Fitting a nanobody to the YajC subunit of a Clostridia bacterium

The target is the preprotein translocase subunit YajC, a small bacterial protein associated with the Sec secretion machinery. Every pose and every outcome below is a model's prediction, not a measurement, and experiments could tell a different story.

Target sequence: MYFTVVRPQQKMRKERQEMLDNLKVGDKIVTIGGIYGKITTLKEDVMQLEVAPNMVLKMQRAAVSFVEVDEKKEKQKEK

Starting nanobody: QVQLQESGGGLVQAGGSLRLSCAASGRSLSTYPVGWFRQAPGKEREFVAAISSNGGSTYDADSVKGRFAISRDNAKNTVYLQMNSLKPEDTAVYYCAALRFGQLSDIEEHYKYWGQGTQVTVSS

Predicted complex (target, then binder):
């Protein structure tokens, strides 16, 4: 069955698209090229990424590779 | 701050099975993807397997694919590594670690919280 071989690739594309769709201002991320930064503005295809104090790069939204886990939600569970 | 503690290590004969547990305290582990690494004497620490925060996706190193299975039970705040068909080459200290990013990674520097390790020894 040909669909078995194609399904893992489609799952990876979906997971990546979901990550990109769920990006929000304030997210701390790593780019595909390995640059760490915080998203300061976010549009459909582009973002601005603060990579150092007062240093902001215009980048493609699709350049995001990793998004840091939001520890705020975990702290609320401690109570 | 997540405090991790591995358990379930020990001595086992080649071909045998062992299940490691990684229990979290202080905070919930369910927010984090979790990985297992191992380090044999005189070797660099290497990636073994990782699991997404909800358990929906896993990623295994080629050296253990088909023999090891990572799983999690978020209600018990615990991650497991089922190790089957064990070989002497699997002898190592095994570490669990919580990933700082939401996407699975085999990059050691992407892991934020680490356990102290549990020894697994596979005799021939």
């Amino acid at each position: 069955m040909y669909f078995t071989v194609v399904r893992p690739q489609q799952k990876m594309r979906k997971e990546r698209q979901e990550m990109l769709d769920n990006l929000k201002v304030g997210d701390k991320i790593v780019t595909i090229g390995g640059i760490y930064g915080k998203i300061t503005t976010l549009k459909e295809d582009v973002m601005q990424l603060e990579v150092a104090p007062n240093m902001v790069l215009k980048m493609q939204r699709a350049a995001v590779s990793f998004v840091e886990v939001d520890e705020k939600k975990e702290k609320q569970k401690e109570k | 701050q997540v405090q991790l503690q591995e358990s379930g290590g020990g001595l086992v004969q080649a071909g045998g099975s062992l299940r490691l547990s990684c229990a979290a305290s202080g905070r919930s582990l369910s927010t984090y993807p979790v990985g297992w690494f191992r380090q044999a004497p005189g070797k660099e620490r290497e990636f073994v397997a990782a699991i997404s925060s909800n358990g929906g996706s896993t990623y295994d190193a080629d050296s253990v694919k088909g023999r090891f299975a990572i799983s999690r039970d978020n209600a018990k705040n615990t991650v497991y590594l089922q190790m089957n068909s064990l070989k002497p080459e699997d002898t190592a200290v095994y570490y669990c670690a919580a990933l700082r990013f939401g996407q699975l990674s085999d990059i050691e520097e992407h892991y934020k919280y680490w356990g102290q390790g549990t020894q697994v020894t596979v005799s021939s």

Residues are numbered sequentially along each chain. The starting design lays CDR3 along a target strand: Arg100, Phe101, Gly102 and Gln103 meet target residues Phe66 to Glu68 and neighbouring Val69, with Phe101 against a greasy patch of Val30, Phe66 and Val67. CDR1 faces a charged stretch of the target, where Arg27 pairs with Glu74 and Glu78, and Tyr32 hydrogen-bonds to Glu71 and Glu74. CDR2 reaches a target helix at Lys11 and Glu15. Lys112 and Tyr113, late in CDR3, both hold target Glu71. This design is the first incumbent.

1. Problem: What does CDR1 gain or lose from Ser28Asp + Tyr32Phe + Pro33Ile?
Solution: The trio is predicted to be severely damaging, so the incumbent stays. Tyr32 had been hydrogen-bonding to target Glu71 and Glu74, while Ser28 and Pro33 made only slight contact. The model finds no reliable placement for the variant, so new contacts cannot be read. Phenylalanine keeps the ring but lacks the hydroxyl, which may matter beside two glutamates.

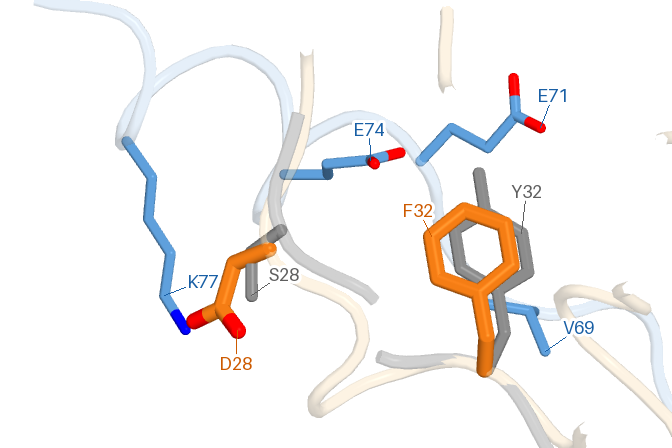
Ser28Asp and Tyr32Phe laid onto the earlier pose, near target Val69, Glu71, Glu74 and Lys77, with old side chains gray, new ones orange and target residues blue. Only one of the repeated predictions is pictured each time, with dashes for its possible hydrogen bonds; the text follows the consensus of the predictions, so the two can differ.

2. Problem: Can larger side chains serve at Thr31 in CDR1 and Gly102 in CDR3, through Thr31Arg + Gly102Tyr?
Solution: The pair is predicted to bind more tightly and becomes the incumbent. Thr31 touched only target Val69; Arg31 also lies against Glu74 and hydrogen-bonds to the backbone of Asp70. Tyr102 keeps glycine's backbone pairing with Val67, covers Val67, Glu68 and Val69, and adds its own hydrogen bond to Asp70's backbone. The likely benefit is extra surface and polar contact, though the shares of the two cannot be separated.

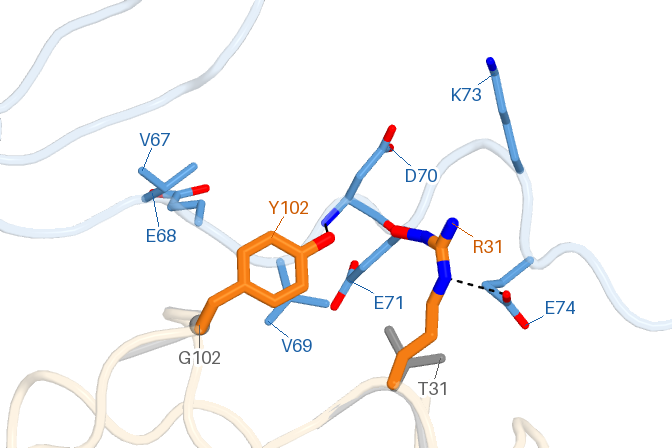
Thr31Arg and Gly102Tyr, with target Val67, Glu68, Val69, Asp70, Glu71, Lys73 and Glu74.

3. Problem: What follows from Gly26His + Tyr32Arg in CDR1, with Leu99Gly in CDR3?
Solution: This trio is predicted to be advantageous, and all three replacements are carried forward. Tyr32 was hydrogen-bonding to target Glu71; Arg32 forms salt bridges with both Glu71 and Glu74, a natural match of opposite charges. His26 gains a backbone pairing with Lys77, while residue 99 merely grazes Val69 before and after. Arg31 gives up its hydrogen bond to Asp70 and rests on Lys73 instead.

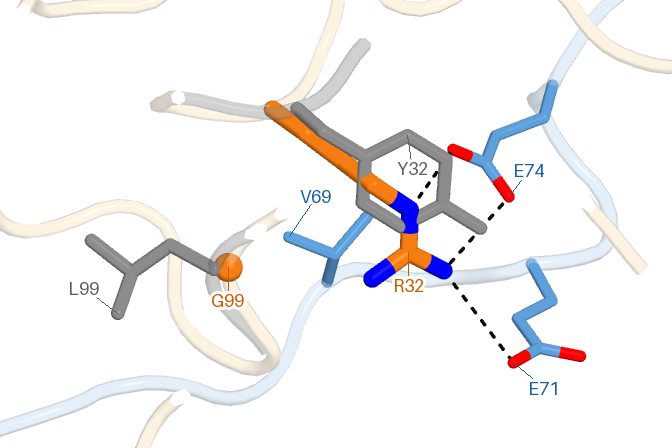
Tyr32Arg and Leu99Gly, with target Val69, Glu71 and Glu74.

4. Problem: How does CDR3 take Phe101Leu + Leu104Lys + Tyr113Ile?
Solution: Badly: the variant is predicted to bind far more weakly, and the incumbent remains. Phe101 had filled the patch of target Val30, Phe66, Val67 and Glu68, Tyr113 had hydrogen-bonded to Glu71, and Leu104 had hardly met Phe66. No dependable pose emerges for the variant. Leucine's smaller, non-aromatic side chain may fill the patch less well, but the trial does not isolate it.

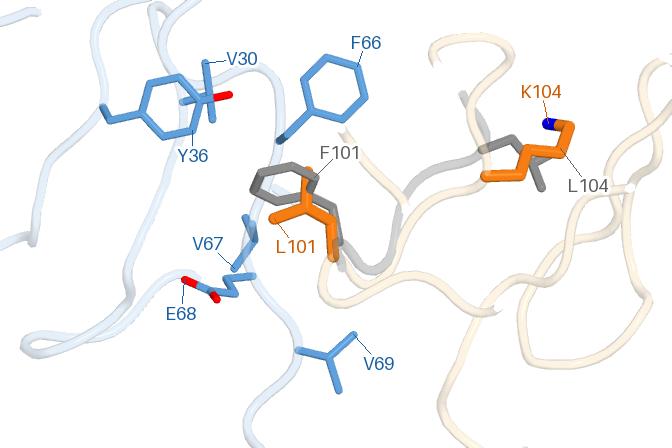
Phe101Leu and Leu104Lys laid onto the earlier pose, near target Val30, Tyr36, Phe66, Val67, Glu68 and Val69.

5. Problem: Do greasy residues suit CDR2 position 56 and CDR3 position 100, as in Gly56Ile + Arg100Phe?
Solution: Together they are predicted to be damaging, and neither is kept. Gly56's backbone hydrogen bond to target Lys11 gives way to a glancing contact. Phe100 retains the backbone pairing with Val69 but no longer rests on Glu68, perhaps because it has no charge to offer that acid.

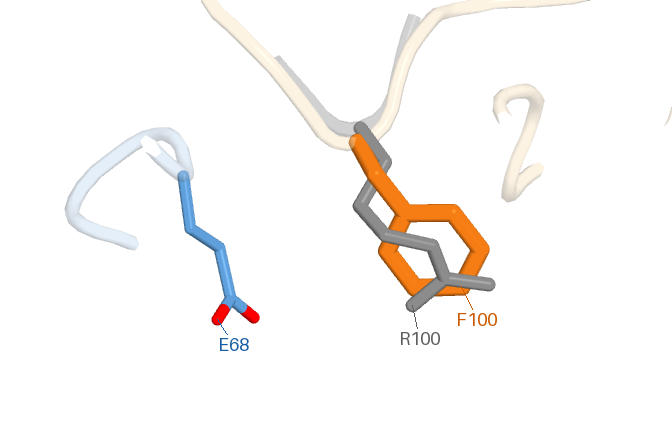
Arg100Phe beside target Glu68.

6. Problem: What if charge flips in CDR1 and a hydroxyl joins the CDR3 aromatic, by Arg27Glu + Phe101Tyr?
Solution: The double variant is predicted to bind more weakly, leaving the incumbent in place. Tyr101 meets the same four target residues as Phe101. Glu27 lies against Lys73, whereas Arg27 lightly touched a stretch from Glu71 to Lys77. The whole pose shifts: Arg31 regains its hydrogen bond to Asp70 but leaves Lys73 and Glu74, and Ser28 leaves Lys75. An acid near Glu71 and Glu74 is a plausible burden, not a proven one.

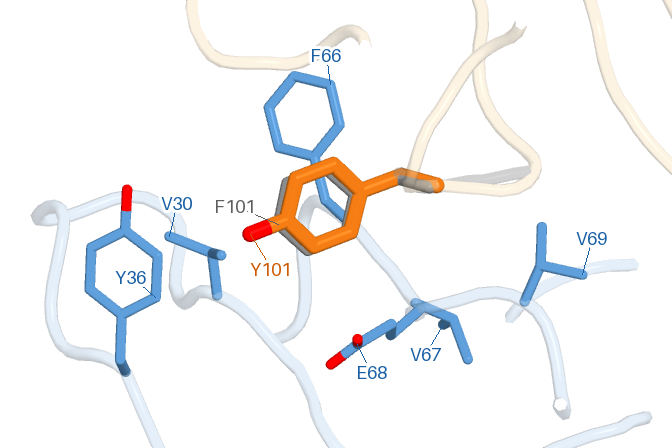
Phe101Tyr, with target Val30, Tyr36, Phe66, Val67, Glu68 and Val69.

7. Problem: Would bulk help in CDR2 and CDR3, using Gly56Lys + Ser57Gln + Ser105Phe?
Solution: The set is predicted to be damaging and is dropped. Lys56 finds no lasting partner, and Gln57 keeps Ser57's hydrogen bond to target Glu15 but not the one to Lys11. Phe105 still covers Phe66, yet Arg100 comes away from Glu68, and Gln103 from Phe66. Lysine facing Lys11 may suffer from like charge.

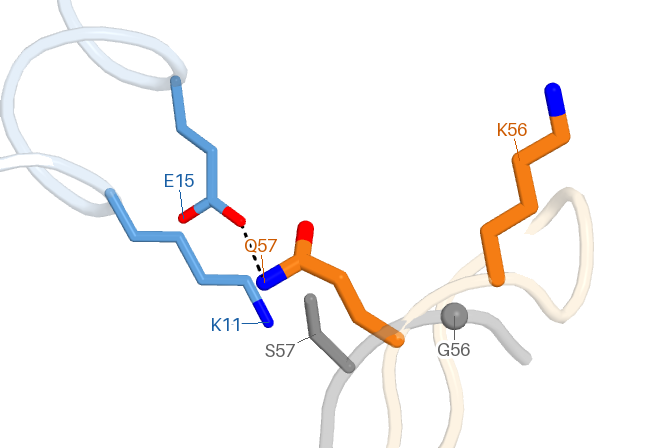
Ser57Gln and Gly56Lys, with target Lys11 and Glu15.

8. Problem: Does a still larger aromatic fit CDR3, in Phe101Trp + Ser105Val, with Ser28Asn in CDR1?
Solution: This combination is predicted to bind more weakly, so the incumbent holds. Trp101 keeps every contact of Phe101 and adds target Tyr36, and Val105 still meets Phe66. Asn28, however, loses serine's backbone pairing with Lys75. Elsewhere, Arg100 gains a salt bridge with Glu68, while His110 leaves Phe66. More contact at position 101 evidently does not secure a better prediction.

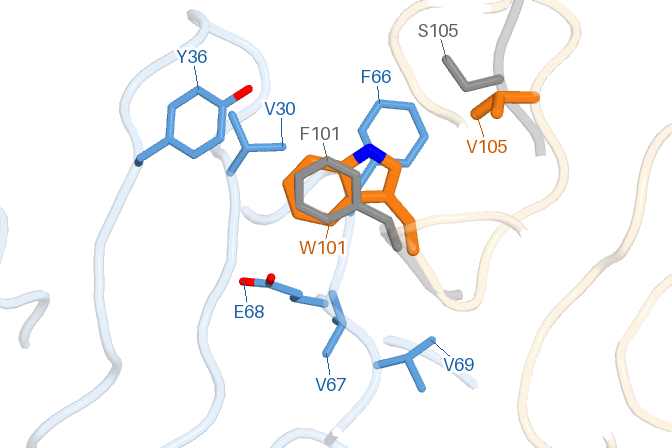
Phe101Trp and Ser105Val, with target Val30, Tyr36, Phe66, Val67, Glu68 and Val69.

9. Problem: What becomes of the two residues introduced together earlier under Arg31Leu + Tyr102Asp?
Solution: The change is predicted to be highly damaging and goes no further. Leu31 still lies against target Lys73 and Glu74. Asp102 keeps only the backbone pairing with Val67, losing tyrosine's cover over Val67, Glu68 and Val69 and its hydrogen bond to Asp70. An acid so near Glu68 and Asp70 probably meets repulsion. Gly56 also loses Lys11.

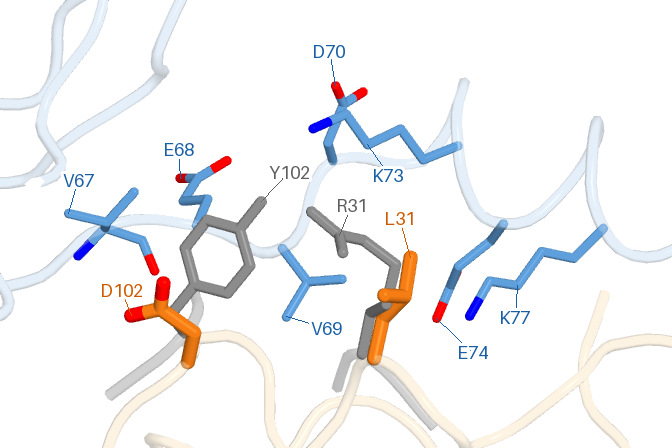
Arg31Leu and Tyr102Asp, with target Val67, Glu68, Val69, Asp70, Lys73, Glu74 and Lys77.

10. Problem: How does the interface respond to Arg31His in CDR1 with Gln103Leu + Tyr113Asp in CDR3?
Solution: Binding is predicted to be much weaker, and the incumbent is unchanged. Leu103 reaches target Glu15, Met19 and Phe66 but forfeits glutamine's hydrogen bond to Val67's backbone. His31 keeps Lys73 and loses Glu74. Asp113 replaces a hydrogen bond to Glu71 with a like charge, a likely source of strain, and the pose shifts.

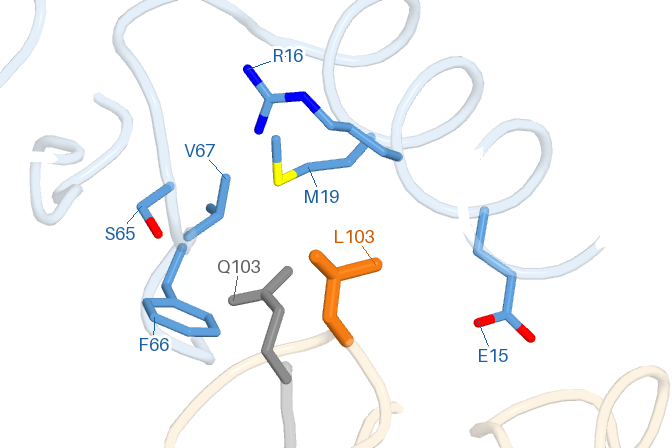
Gln103Leu, with target Glu15, Arg16, Met19, Ser65, Phe66 and Val67.

11. Problem: Can neighbouring CDR3 positions trade shapes, through Phe101Leu + Tyr102Trp?
Solution: The pair is predicted to be severely damaging, and the incumbent survives. Phe101 had covered target Val30, Phe66, Val67 and Glu68, and Tyr102 had hydrogen-bonded to Asp70's backbone. The model cannot place this variant with assurance, so the contacts do not explain the loss. Tryptophan lacks tyrosine's hydroxyl, but leucine at 101 may contribute as much.

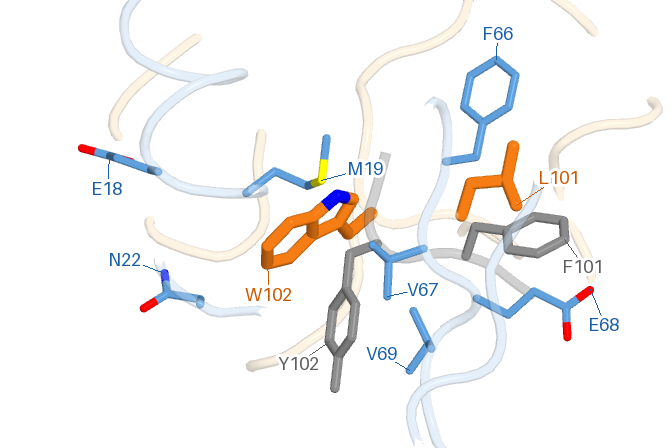
Phe101Leu and Tyr102Trp, with target Glu18, Met19, Asn22, Phe66, Val67, Glu68 and Val69.

12. Problem: Is a smaller side chain enough at both sites of His26Gly + Tyr102Val?
Solution: The variant is predicted to bind more weakly and is set aside. Gly26 makes the same backbone pairing with target Lys77 as His26. Val102 preserves the backbone pairing with Val67 and touches Val69, but loses contact with the side of Glu68 and the hydrogen bond to Asp70. Valine's small, nonpolar side chain plausibly accounts for that loss.

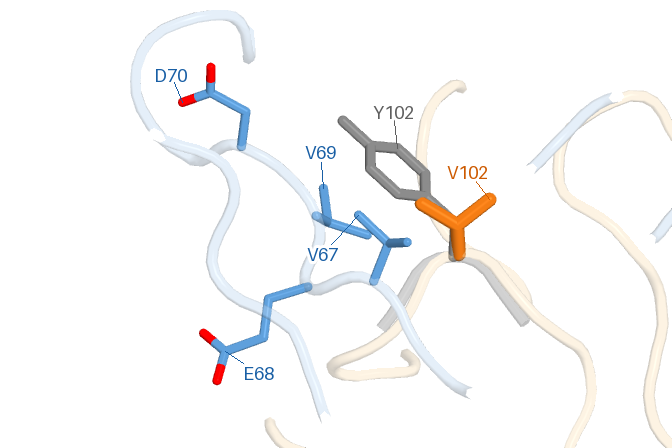
Tyr102Val, with target Val67, Glu68, Val69 and Asp70.

13. Problem: What do Arg100Gln + Tyr113Leu do to the two ends of CDR3?
Solution: They are predicted to be damaging as a pair, so neither is adopted. Gln100 holds up well on paper, keeping Val69 and Glu68 and adding a hydrogen bond to Glu68. Leu113 finds no lasting target contact, where Tyr113 had hydrogen-bonded to Glu71. A nonpolar side chain cannot replace that bond.

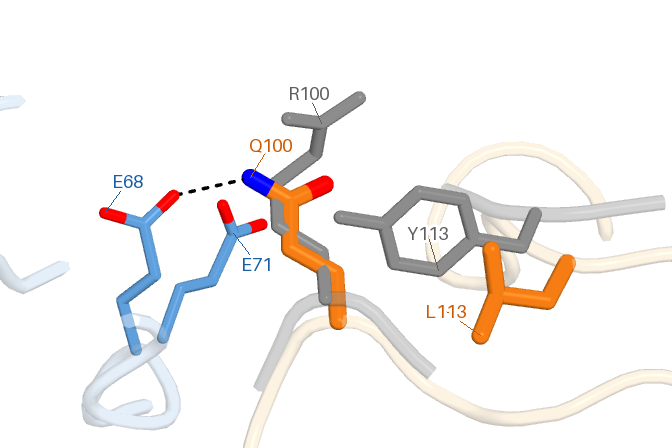
Arg100Gln and Tyr113Leu, with target Glu68 and Glu71.

14. Problem: Can polar and charged groups be trimmed by Arg31Leu + Gln103Ile + Lys112Gln?
Solution: The trimmed design is predicted to bind more weakly, and the incumbent stands. Leu31 keeps target Lys73 and Glu74. Ile103 keeps Phe66 but not the hydrogen bond to Val67's backbone, and Gln112 exchanges a salt bridge with Glu71 for a hydrogen bond. CDR2 loses its hold on Lys11 and Glu15. Less charge and polarity is a reasonable suspect.

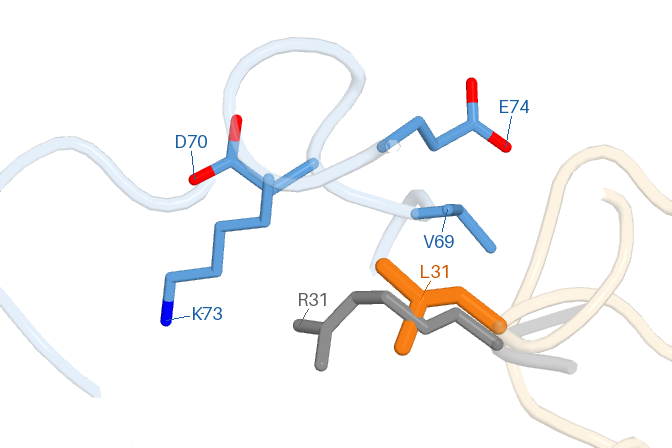
Arg31Leu, with target Val69, Asp70, Lys73 and Glu74.

15. Problem: What results from Arg32Leu in CDR1 with Gly99Glu + Ser105Ala in CDR3?
Solution: The trio is predicted to be extremely damaging and is discarded. Arg32 had bridged target Glu71 and Glu74, Gly99 had grazed Val69, and Ser105 had touched Phe66. No trustworthy pose is available to show what replaces them. Removing the positive charge at 32 is a plausible cause, with Glu99 a second suspect.

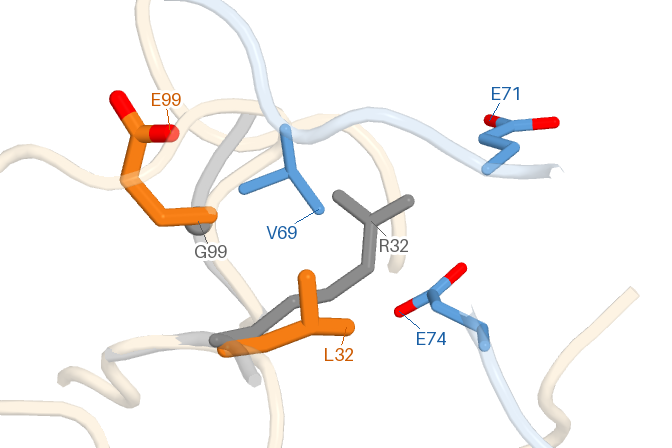
Arg32Leu and Gly99Glu laid onto the earlier pose, near target Val69, Glu71 and Glu74.

16. Problem: How much rides on Arg27Asn in CDR1 + His110Trp in CDR3?
Solution: A great deal, it seems: the pair is predicted to bind far more weakly, and the incumbent is retained. Yet Trp110 still covers target Phe66, and Arg27's light contacts merely shrink to Lys77. Ser28 leaves Lys75 and Arg100 leaves Glu68. These modest changes do not explain so large a drop.

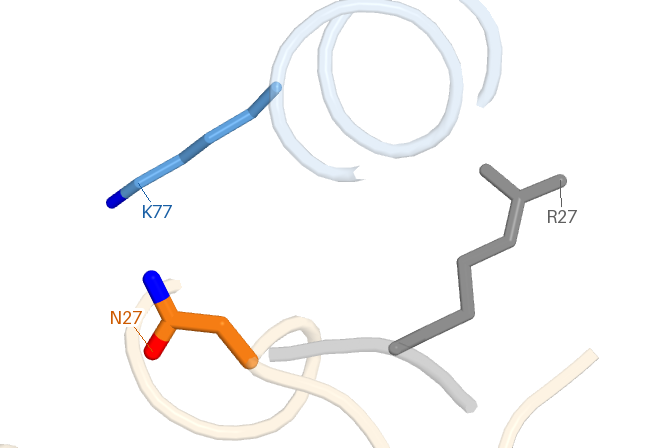
Arg27Asn beside target Lys77, with the old binder laid onto the new pose.

17. Problem: Do Arg31Lys + Gly56Tyr + Arg100Met, one in each CDR, make fair substitutes?
Solution: They are predicted to be damaging together, and the incumbent carries on. Lys31 only brushes target Val69 and Lys73, Tyr56 loses the backbone hydrogen bond to Lys11, and Met100 keeps Val69 but not Glu68. Methionine's lack of charge may explain that last loss.

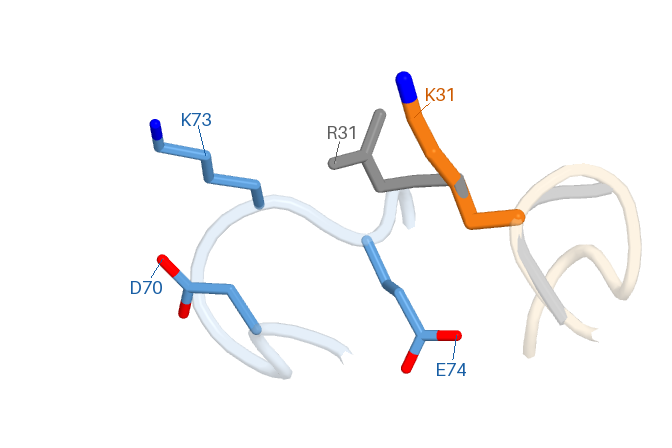
Arg31Lys, with target Asp70, Lys73 and Glu74.

18. Problem: What do Arg31Tyr, Ser57Glu and Gly99Met do when combined as Arg31Tyr + Ser57Glu + Gly99Met?
Solution: The combination is predicted to bind more weakly and is not kept. Tyr31 rests on target Glu74 and Lys77. Glu57 gives up serine's hydrogen bonds to Lys11 and Glu15 and sits near Glu15 with the same charge, probably an unfavourable exchange. Met99 makes no lasting contact.

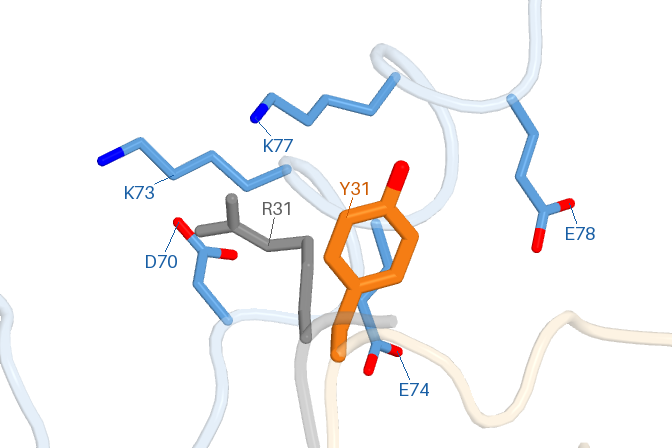
Arg31Tyr, with target Asp70, Lys73, Glu74, Lys77 and Glu78.

The overall best is therefore the design from trial 3, carrying Gly26His, Thr31Arg, Tyr32Arg, Leu99Gly and Gly102Tyr. It is predicted to be far better than the start, with moderate confidence in its interface.

Final design: QVQLQESGGGLVQAGGSLRLSCAASHRSLSRRPVGWFRQAPGKEREFVAAISSNGGSTYDADSVKGRFAISRDNAKNTVYLQMNSLKPEDTAVYYCAAGRFYQLSDIEEHYKYWGQGTQVTVSS

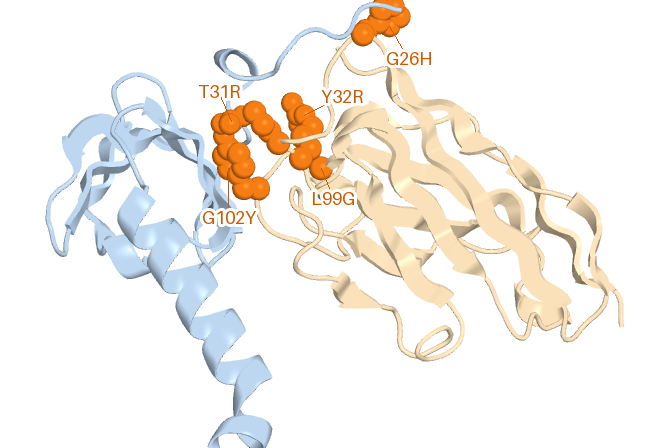
The whole final complex, with the target pale blue, the binder pale orange and the side chains that differ from the start as orange spheres.

What does this target want from a binder? The predictions favor a CDR3 that runs along target residues 66 to 69, with an aromatic at 101 for the greasy patch. Tyrosine and tryptophan keep phenylalanine's contacts there, though in weaker combinations; leucine appears only in two that collapse. Tyr102 offers both surface and a hydrogen bond, and Gln103 adds a polar hold on Val67's backbone.

Around target Glu71 and Glu74, the predictions favor positive or hydrogen-bonding side chains: Arg32, Lys112 and Tyr113. Arg100 suits Glu68, though glutamine keeps that contact too. In CDR2, small Gly56 and Ser57 serve Lys11 and Glu15 better than the bulkier or acidic residues tried. Arg31 belongs to the best design, but its closeness to Lys73 leaves its value unclear.

What is best avoided is new acid beside the target's many glutamates, and nonpolar residues where polar contacts hold. Since replacements always came in groups, these are leanings, not verdicts on single residues.